# Nanobody swaps against a Rhizobium BON domain-containing protein

The target is a BON domain-containing protein from Rhizobium.

Target sequence: MKFGPDNYNHEERCSQGHSSASTIATIEAALSADPEIDSSAIEIRMLGPVVLLEGFITKAVDRDKAISLAAMIVGWENVHDRMLSRFPTQ

Starting nanobody, numbered sequentially like the target: QVQLQESGGGLVQAGGSLRLSCAVSGITFSRAHMYWYRQAPGKQRELVAIIQSEGRTAYADSAKGRFTISRDNTKNTVYLQMDNLKPEDTAVYYCNAGLGDDDYWGQGTQVTVSS

Predicted structure:
Amino acid sequence: MKFGPDNYNHEERCSQGHSSASTIATIEAALSADPEIDSSAIEIRMLGPVVLLEGFITKAVDRDKAISLAAMIVGWENVHDRMLSRFPTQ
Amino acid sequence: QVQLQESGGGLVQAGGSLRLSCAVSGITFSRAHMYWYRQAPGKQRELVAIIQSEGRTAYADSAKGRFTISRDNTKNTVYLQMDNLKPEDTAVYYCNAGLGDDDYWGQGTQVTVSS
């Protein structure tokens, strides 16, 4: 996994505008870069301009962190949380 | 017990309109996010529209500009107004509610759009 301007393979192709695939890839990279978030089971889908976060989180704090990272990219109004909790609490 | 009951499906000519309703009981509806999905024969189920508990909406590209999701929290009901219907809109439409970690589905209502 790469970070920074050269890791998404589209920086020179931004003339296409901001596609759903480009937005998803950017959010995936941001989630993967944060060592405090277990994003391995988080799924990202677009519905129009809205980012839909699906799948599973394993820690309660990861929900707010994932939402915040996506919102930094697309704005708070464009993030919808549909993640389910899959964590043992002891 | 949670129930989601869809209604309003049927047969309609292309260019026509239908309004689907989904009555919800057994949950705090005002806190639930509501969804419409559809599944055509031989295809994967697809998300069509979202209305969040606070009223924000989003639509799939195939529905944008033709479908309108709305909710009435006094009636615990979510609606899908479908205008300018096309044969490719033919599907079973499912109401879905998300509340916290809970995910509830209706049984679906058939929409058939004839040429």

All structures and effects described here were computed, and none was measured in an experiment.

## Round 1

The binder swaps H33N, E54G, G98A and D103E together had a negative predicted effect and were dropped. In the starting design, H33 in CDR1 lay against target H80, and D103 in CDR3 formed a salt bridge with target R82. Binder E54 and G98 had no stable partners. The variant could not be placed reliably on the target, so the responsible swap was unclear.

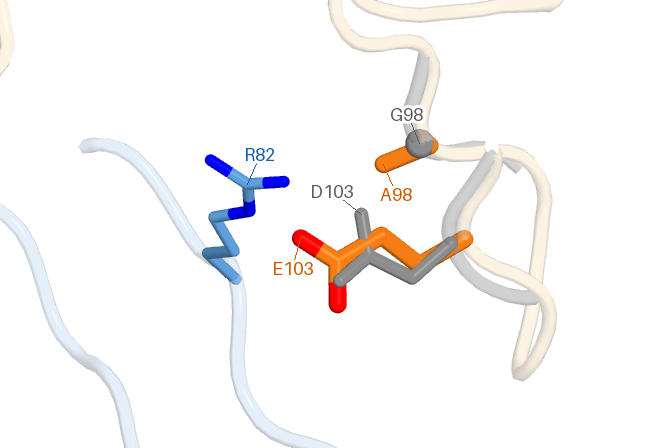
D103E and G98A near target R82, overlaid on the earlier pose, with old side chains gray, new ones orange and target residues blue. Dashes in these pictures mark polar contacts in a single prediction; some don't hold up in repeat predictions, and the text doesn't count them.

## Round 2

Combining Y35S, I50S, R56Y and Y59G was computed to be unfavorable, so the starting design stayed. Binder Y35 had hydrogen-bonded to target H80 and packed against H80 and R82. In CDR2, I50 had touched target L47 and H80, R56 had met target E77, and Y59 had shared a backbone hydrogen bond with target G48. No dependable pose emerged, plausibly because the small replacements removed so much contact surface.

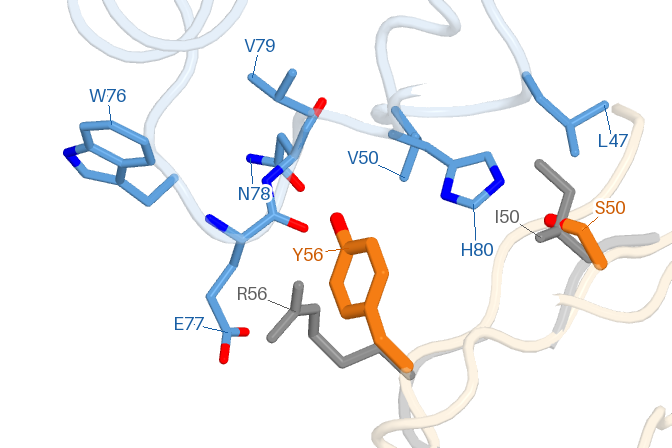
R56Y and I50S overlaid on the earlier pose, near target L47, V50, E77 and H80.

## Round 3

G98A alone was expected to hurt and was discarded. This CDR3 glycine had no consistent target contact, yet adding a methyl group left the pose uncertain. The loop may need glycine's backbone freedom or lack room for a side chain. This swap could also have contributed to the result in round 1.

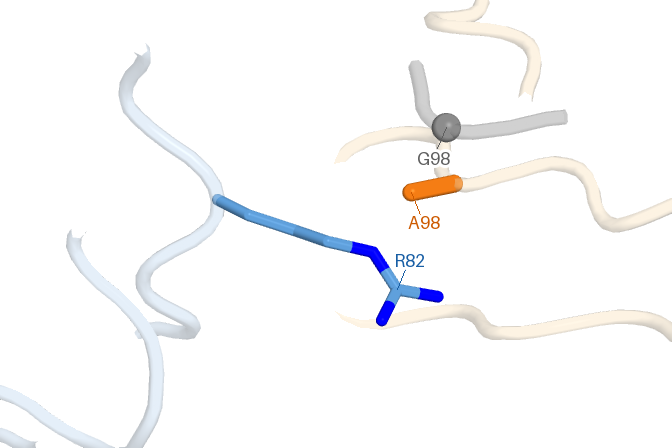
G98A beside target R82.

## Round 4

The predicted effect of A32L was strongly positive, and the variant became the best design so far. Neither residue at this CDR1 position held a contact with the target. Elsewhere, binder framework L47 gained packing against target L52, and binder I50 against target V50. Binder A58 lost its contact with target V50, and Y59 its backbone bond to target G48. Leucine may have acted indirectly, reshaping CDR1 so that the binder settled differently on these hydrophobic strand residues.

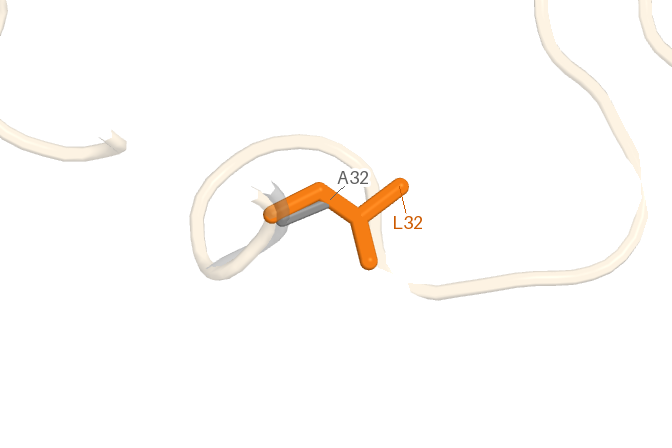
A32L, with the old binder overlaid on the new pose and no target residue near enough to draw.

## Round 5

Q52E with D103I was computed to be favorable, and both were carried forward. Binder Q52 had by now only rested against target H80, whereas glutamate added a hydrogen bond, a natural role for a carboxylate beside histidine. Isoleucine at 103 traded the salt bridge with target R82 for packing against it, which arginine's long side chain permits. Binder L47 also reached target R45. Either swap could have driven the gain, but the salt bridge was evidently dispensable in this combination.

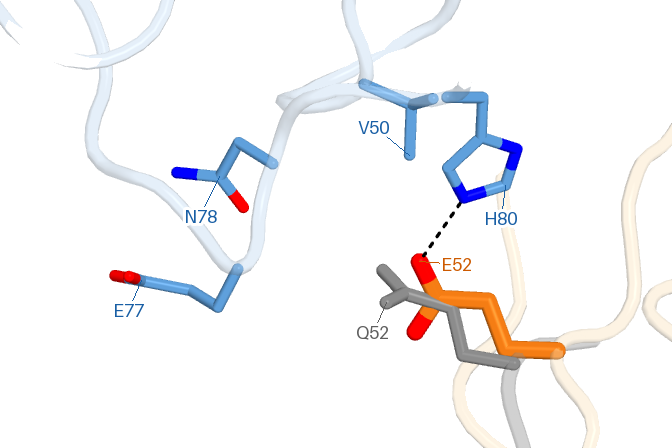
Q52E near target V50, E77, N78 and H80.

## Round 6

The pair N96F and I103L had a negative predicted effect and was not kept. In CDR3, N96 had hydrogen-bonded to target R82 and I103 had packed against it. The binder now adopted another pose, with F96 on target A29 and A33, and L103 on target S32. Phenylalanine cannot replace asparagine's hydrogen bond, which may have helped hold the earlier pose.

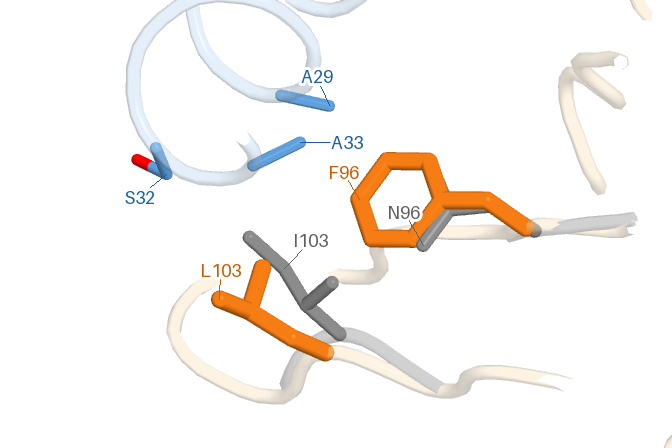
N96F and I103L near target A29, S32 and A33, with the old binder overlaid on the new pose.

## Round 7

H33L was expected to hurt and was set aside. Leucine still touched target H80, as histidine had. However, binder D101 in CDR3 lost its salt bridge with target R63 and its hydrogen bonds to target S85, including the one to the backbone. The flat histidine ring may position the binder in a way that lets CDR3 reach those partners.

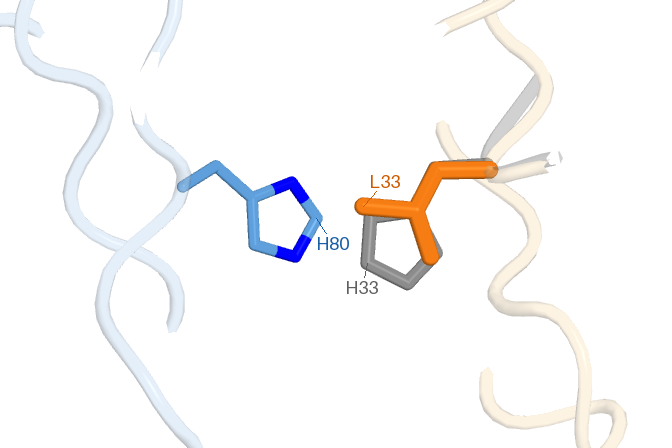
H33L beside target H80.

## Round 8

Together, R31E, H33V, E52A and I103S were computed to be very unfavorable and were dropped. Binder R31 had no regular partner, but H33 and E52 had both engaged target H80, and I103 had leaned on target R82. The variant had no trustworthy pose. Shortening the side chains around both target residues probably removed too much support at once.

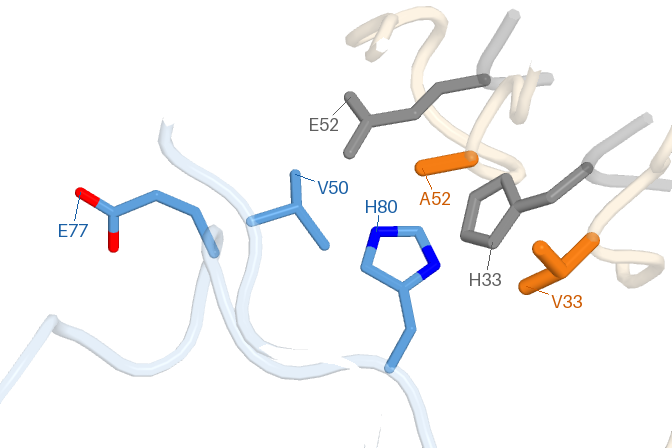
E52A and H33V near target V50, E77 and H80.

## Round 9

Y59W had a strongly negative predicted effect, so tyrosine stayed. Binder Y59 had only grazed target L47, and tryptophan grazed target L47 and G48. Such faint contacts did not explain the large loss, though the larger ring may have fitted poorly in this part of CDR2.

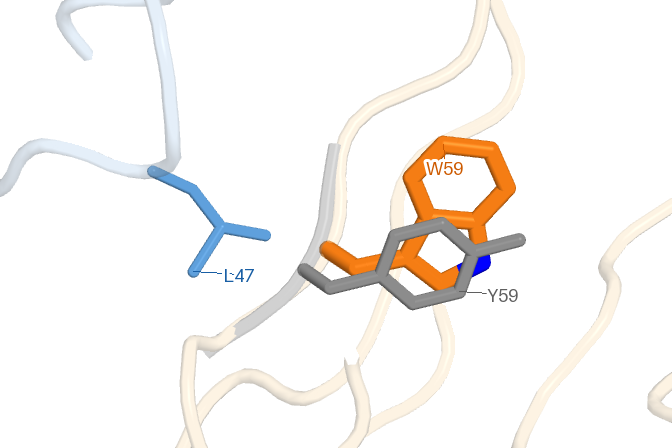
Y59W beside target L47.

## Round 10

I50V plus A58V was expected to hurt, and neither was retained. Binder I50 had packed against target L47 and V50, but the shorter valine reached only L47. At binder position 58, valine touched target L47 just as alanine had. The pair thus covered less of the hydrophobic patch, a likely reason for the decline.

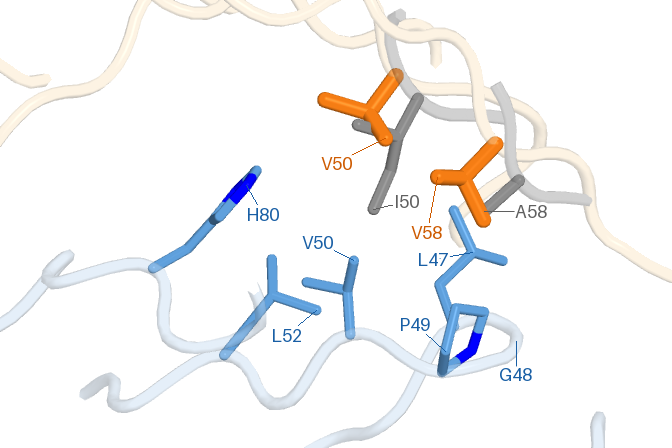
A58V and I50V near target L47, P49, V50 and L52.

## Round 11

Y59F was predicted to make essentially no difference and was not adopted in this round. Phenylalanine brushed target L47 as lightly as tyrosine had. The hydroxyl therefore seemed unnecessary, and comparison with round 9 suggested that ring size mattered more.

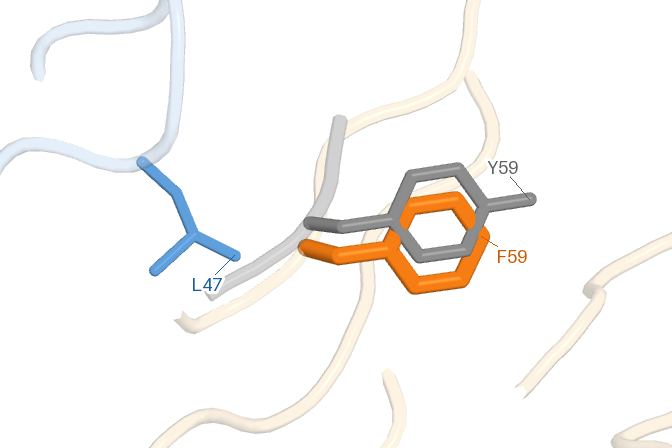
Y59F beside target L47.

## Round 12

The computed effect of G100A was neutral, leaving the best design so far unchanged. This CDR3 glycine had skimmed target R63 and the stretch from D81 to L84. Alanine formed a backbone-to-backbone hydrogen bond with target D81, without a net benefit. Unlike position 98, this position tolerated a methyl group.

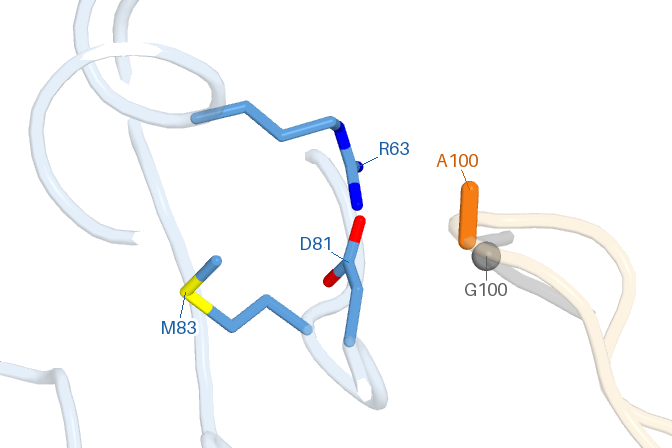
G100A near target R63, D81 and M83.

## Round 13

E52D with D101Y was computed to be highly unfavorable and was discarded. The shorter aspartate lost E52's hydrogen bond and only skimmed target H80 and E77. Tyrosine lay against target R63 but gave up D101's salt bridge there and its bonds to target S85. Binder R56 gained packing on target E77 while losing a hydrogen bond to N78, and binder L47 left target R45. Both the reach of E52 and the charge of D101 may have mattered.

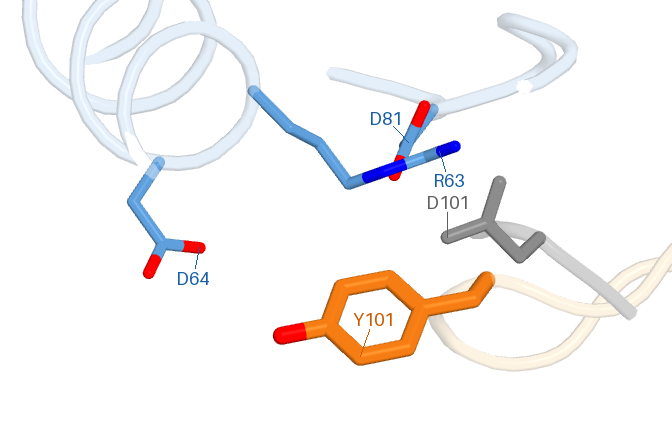
D101Y near target R63, D64 and D81, with the old binder overlaid on the new pose.

## Round 14

Y35R, I50T, Y59D and G98D were expected to hurt badly as a set and were not kept. Binder Y35 had spanned target L52, H80 and R82, while I50 had covered target L47 and V50. Binder Y59 and G98 had only grazed target L47 and R82, respectively. No reliable pose remained. Possible causes included polar groups on the hydrophobic patch, a positive charge near target R82 and the loss of the sensitive glycine.

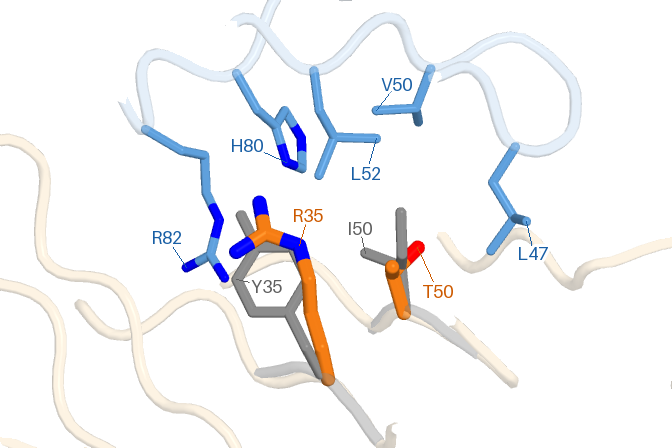
Y35R and I50T overlaid on the earlier pose, near target L47, V50, L52, H80 and R82.

## Round 15

For Y35L with Y59I, the predicted effect was strongly negative, and both were dropped. The binder's placement became uncertain. Leucine could supply neither Y35's hydrogen bond to target H80 nor its broad ring against target L52 and R82. Y59 had little contact to lose, but round 9 had shown its sensitivity, so either swap could have been responsible.

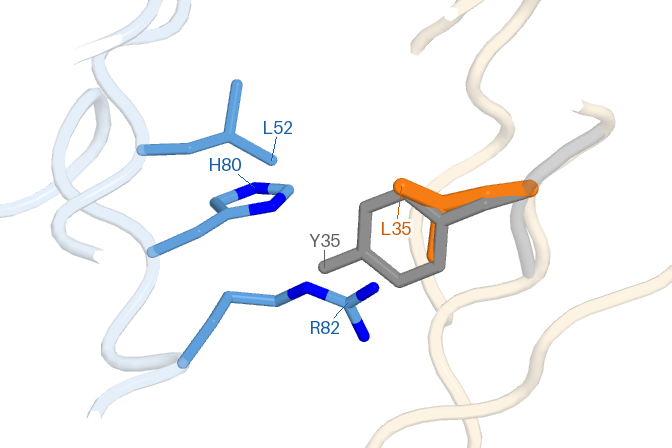
Y35L overlaid on the earlier pose, near target L52, H80 and R82.

## Round 16

R31E and H33N in CDR1 were computed to be very unfavorable and were set aside. Binder R31 had made no lasting contact, while H33 had rested on target H80. The variant yielded no convincing pose. Losing the histidine ring would fit round 7, although the charge reversal at 31 may also have contributed.

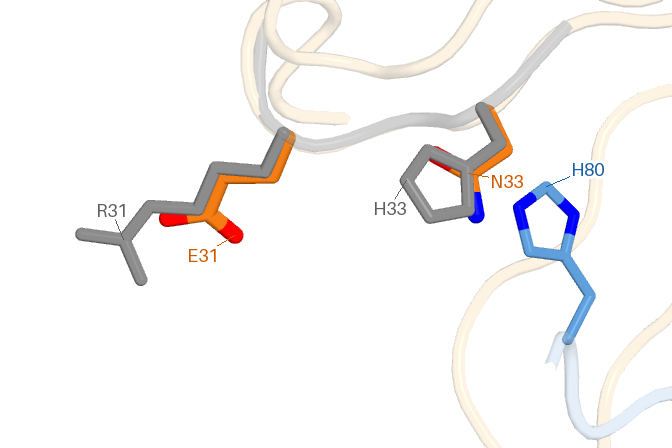
H33N and R31E overlaid on the earlier pose, near target H80.

## Round 17

The combination of H33K, E52I, R56K and Y59L was expected to hurt greatly and was not adopted. Binder H33 and E52 had engaged target H80, R56 had hydrogen-bonded to target N78 and the E77 backbone, and Y59 had brushed target L47. The pose could no longer be predicted with confidence. Isoleucine lacks glutamate's hydrogen-bonding group, and lysine keeps arginine's charge without its broad set of donors, so several losses may have added up.

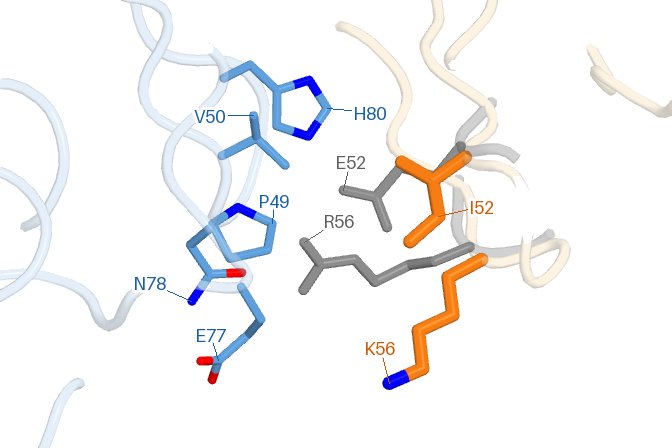
R56K and E52I near target V50, E77, N78 and H80.

## Round 18

I50K with I103L had a large negative predicted effect and was discarded. Binder I50 had sat on target L47 and V50, and I103 on target R82. No secure pose was found. Burying lysine's charge against hydrophobic residues was the likelier cause, though I103L had also been part of the unfavorable pair in round 6.

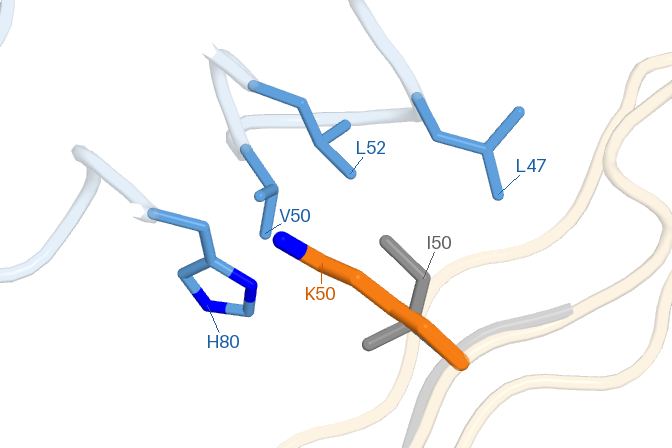
I50K overlaid on the earlier pose, near target L47, V50, L52 and H80.

## Round 19

M34F, A58I, Y59F and G100L together were computed to be favorable, and all were kept. Binder A58 had touched only target L47, whereas isoleucine also reached target P49 and V50. F59 still just grazed target L47. Position 34 in CDR1 had no stable target contact before or after, and L100 had none in place of glycine's faint ones. Wider hydrophobic coverage by I58 was a plausible explanation, but that swap was never tested alone.

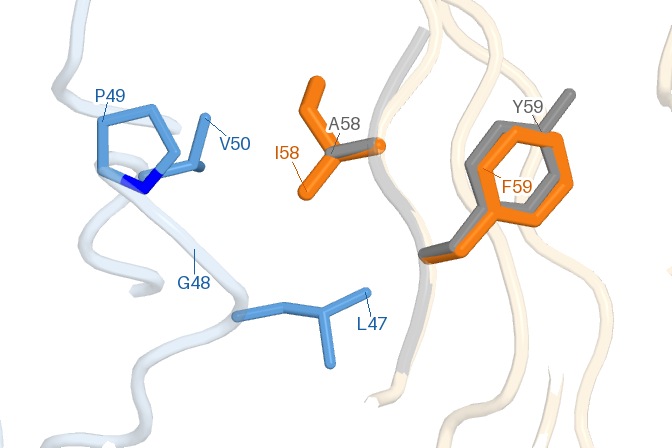
A58I and Y59F near target L47, G48, P49 and V50, with the old binder overlaid on the new pose.

## The final design

The best design overall carried A32L, M34F, Q52E, A58I, Y59F, G100L and D103I. It was computed to be far more favorable than the start, with a confidently predicted interface.

Final sequence: QVQLQESGGGLVQAGGSLRLSCAVSGITFSRLHFYWYRQAPGKQRELVAIIESEGRTIFADSAKGRFTISRDNTKNTVYLQMDNLKPEDTAVYYCNAGLLDDIYWGQGTQVTVSS

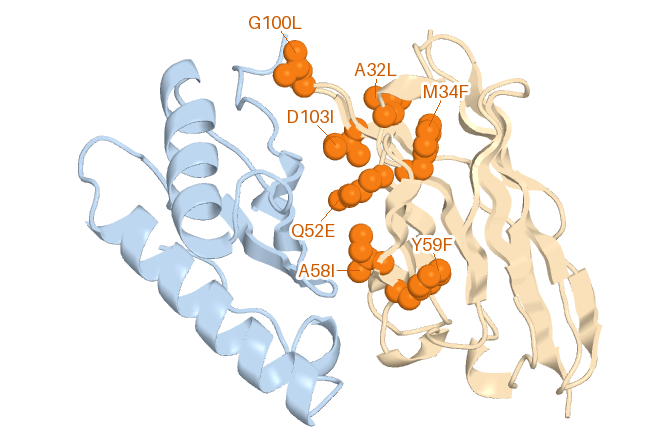
The final complex, with the target pale blue, the binder pale orange and side chains that differ from the start as orange spheres.

## What this target wants from a binder

The predictions favored covering the target's hydrophobic patch of L47, P49, V50 and L52 with sizeable aliphatic side chains, supplied by binder L47, I50 and I58. Around target H80, they favored rings at binder H33 and Y35, with hydrogen bonds from Y35 and a full-length glutamate at 52.

Target R82 was best served by hydrogen bonds from binder Y37 and N96, together with packing from Y35 and I103, which also reached target L84. At the edges, the favored designs retained binder D101 against target R63 and S85, and binder R56 against target E77 and N78. Away from the main contacts, the predictions favored leucine at binder position 32, glycine at 98 and tyrosine or phenylalanine at 59.

The clearest swaps to avoid, each computed to be unfavorable alone, were H33L, Y59W and G98A. Combined swaps also argued, less directly, against shorter or polar residues at binder position 50, removing Y35, shortening E52, and replacing the polar groups of N96 or D101 with aromatic rings.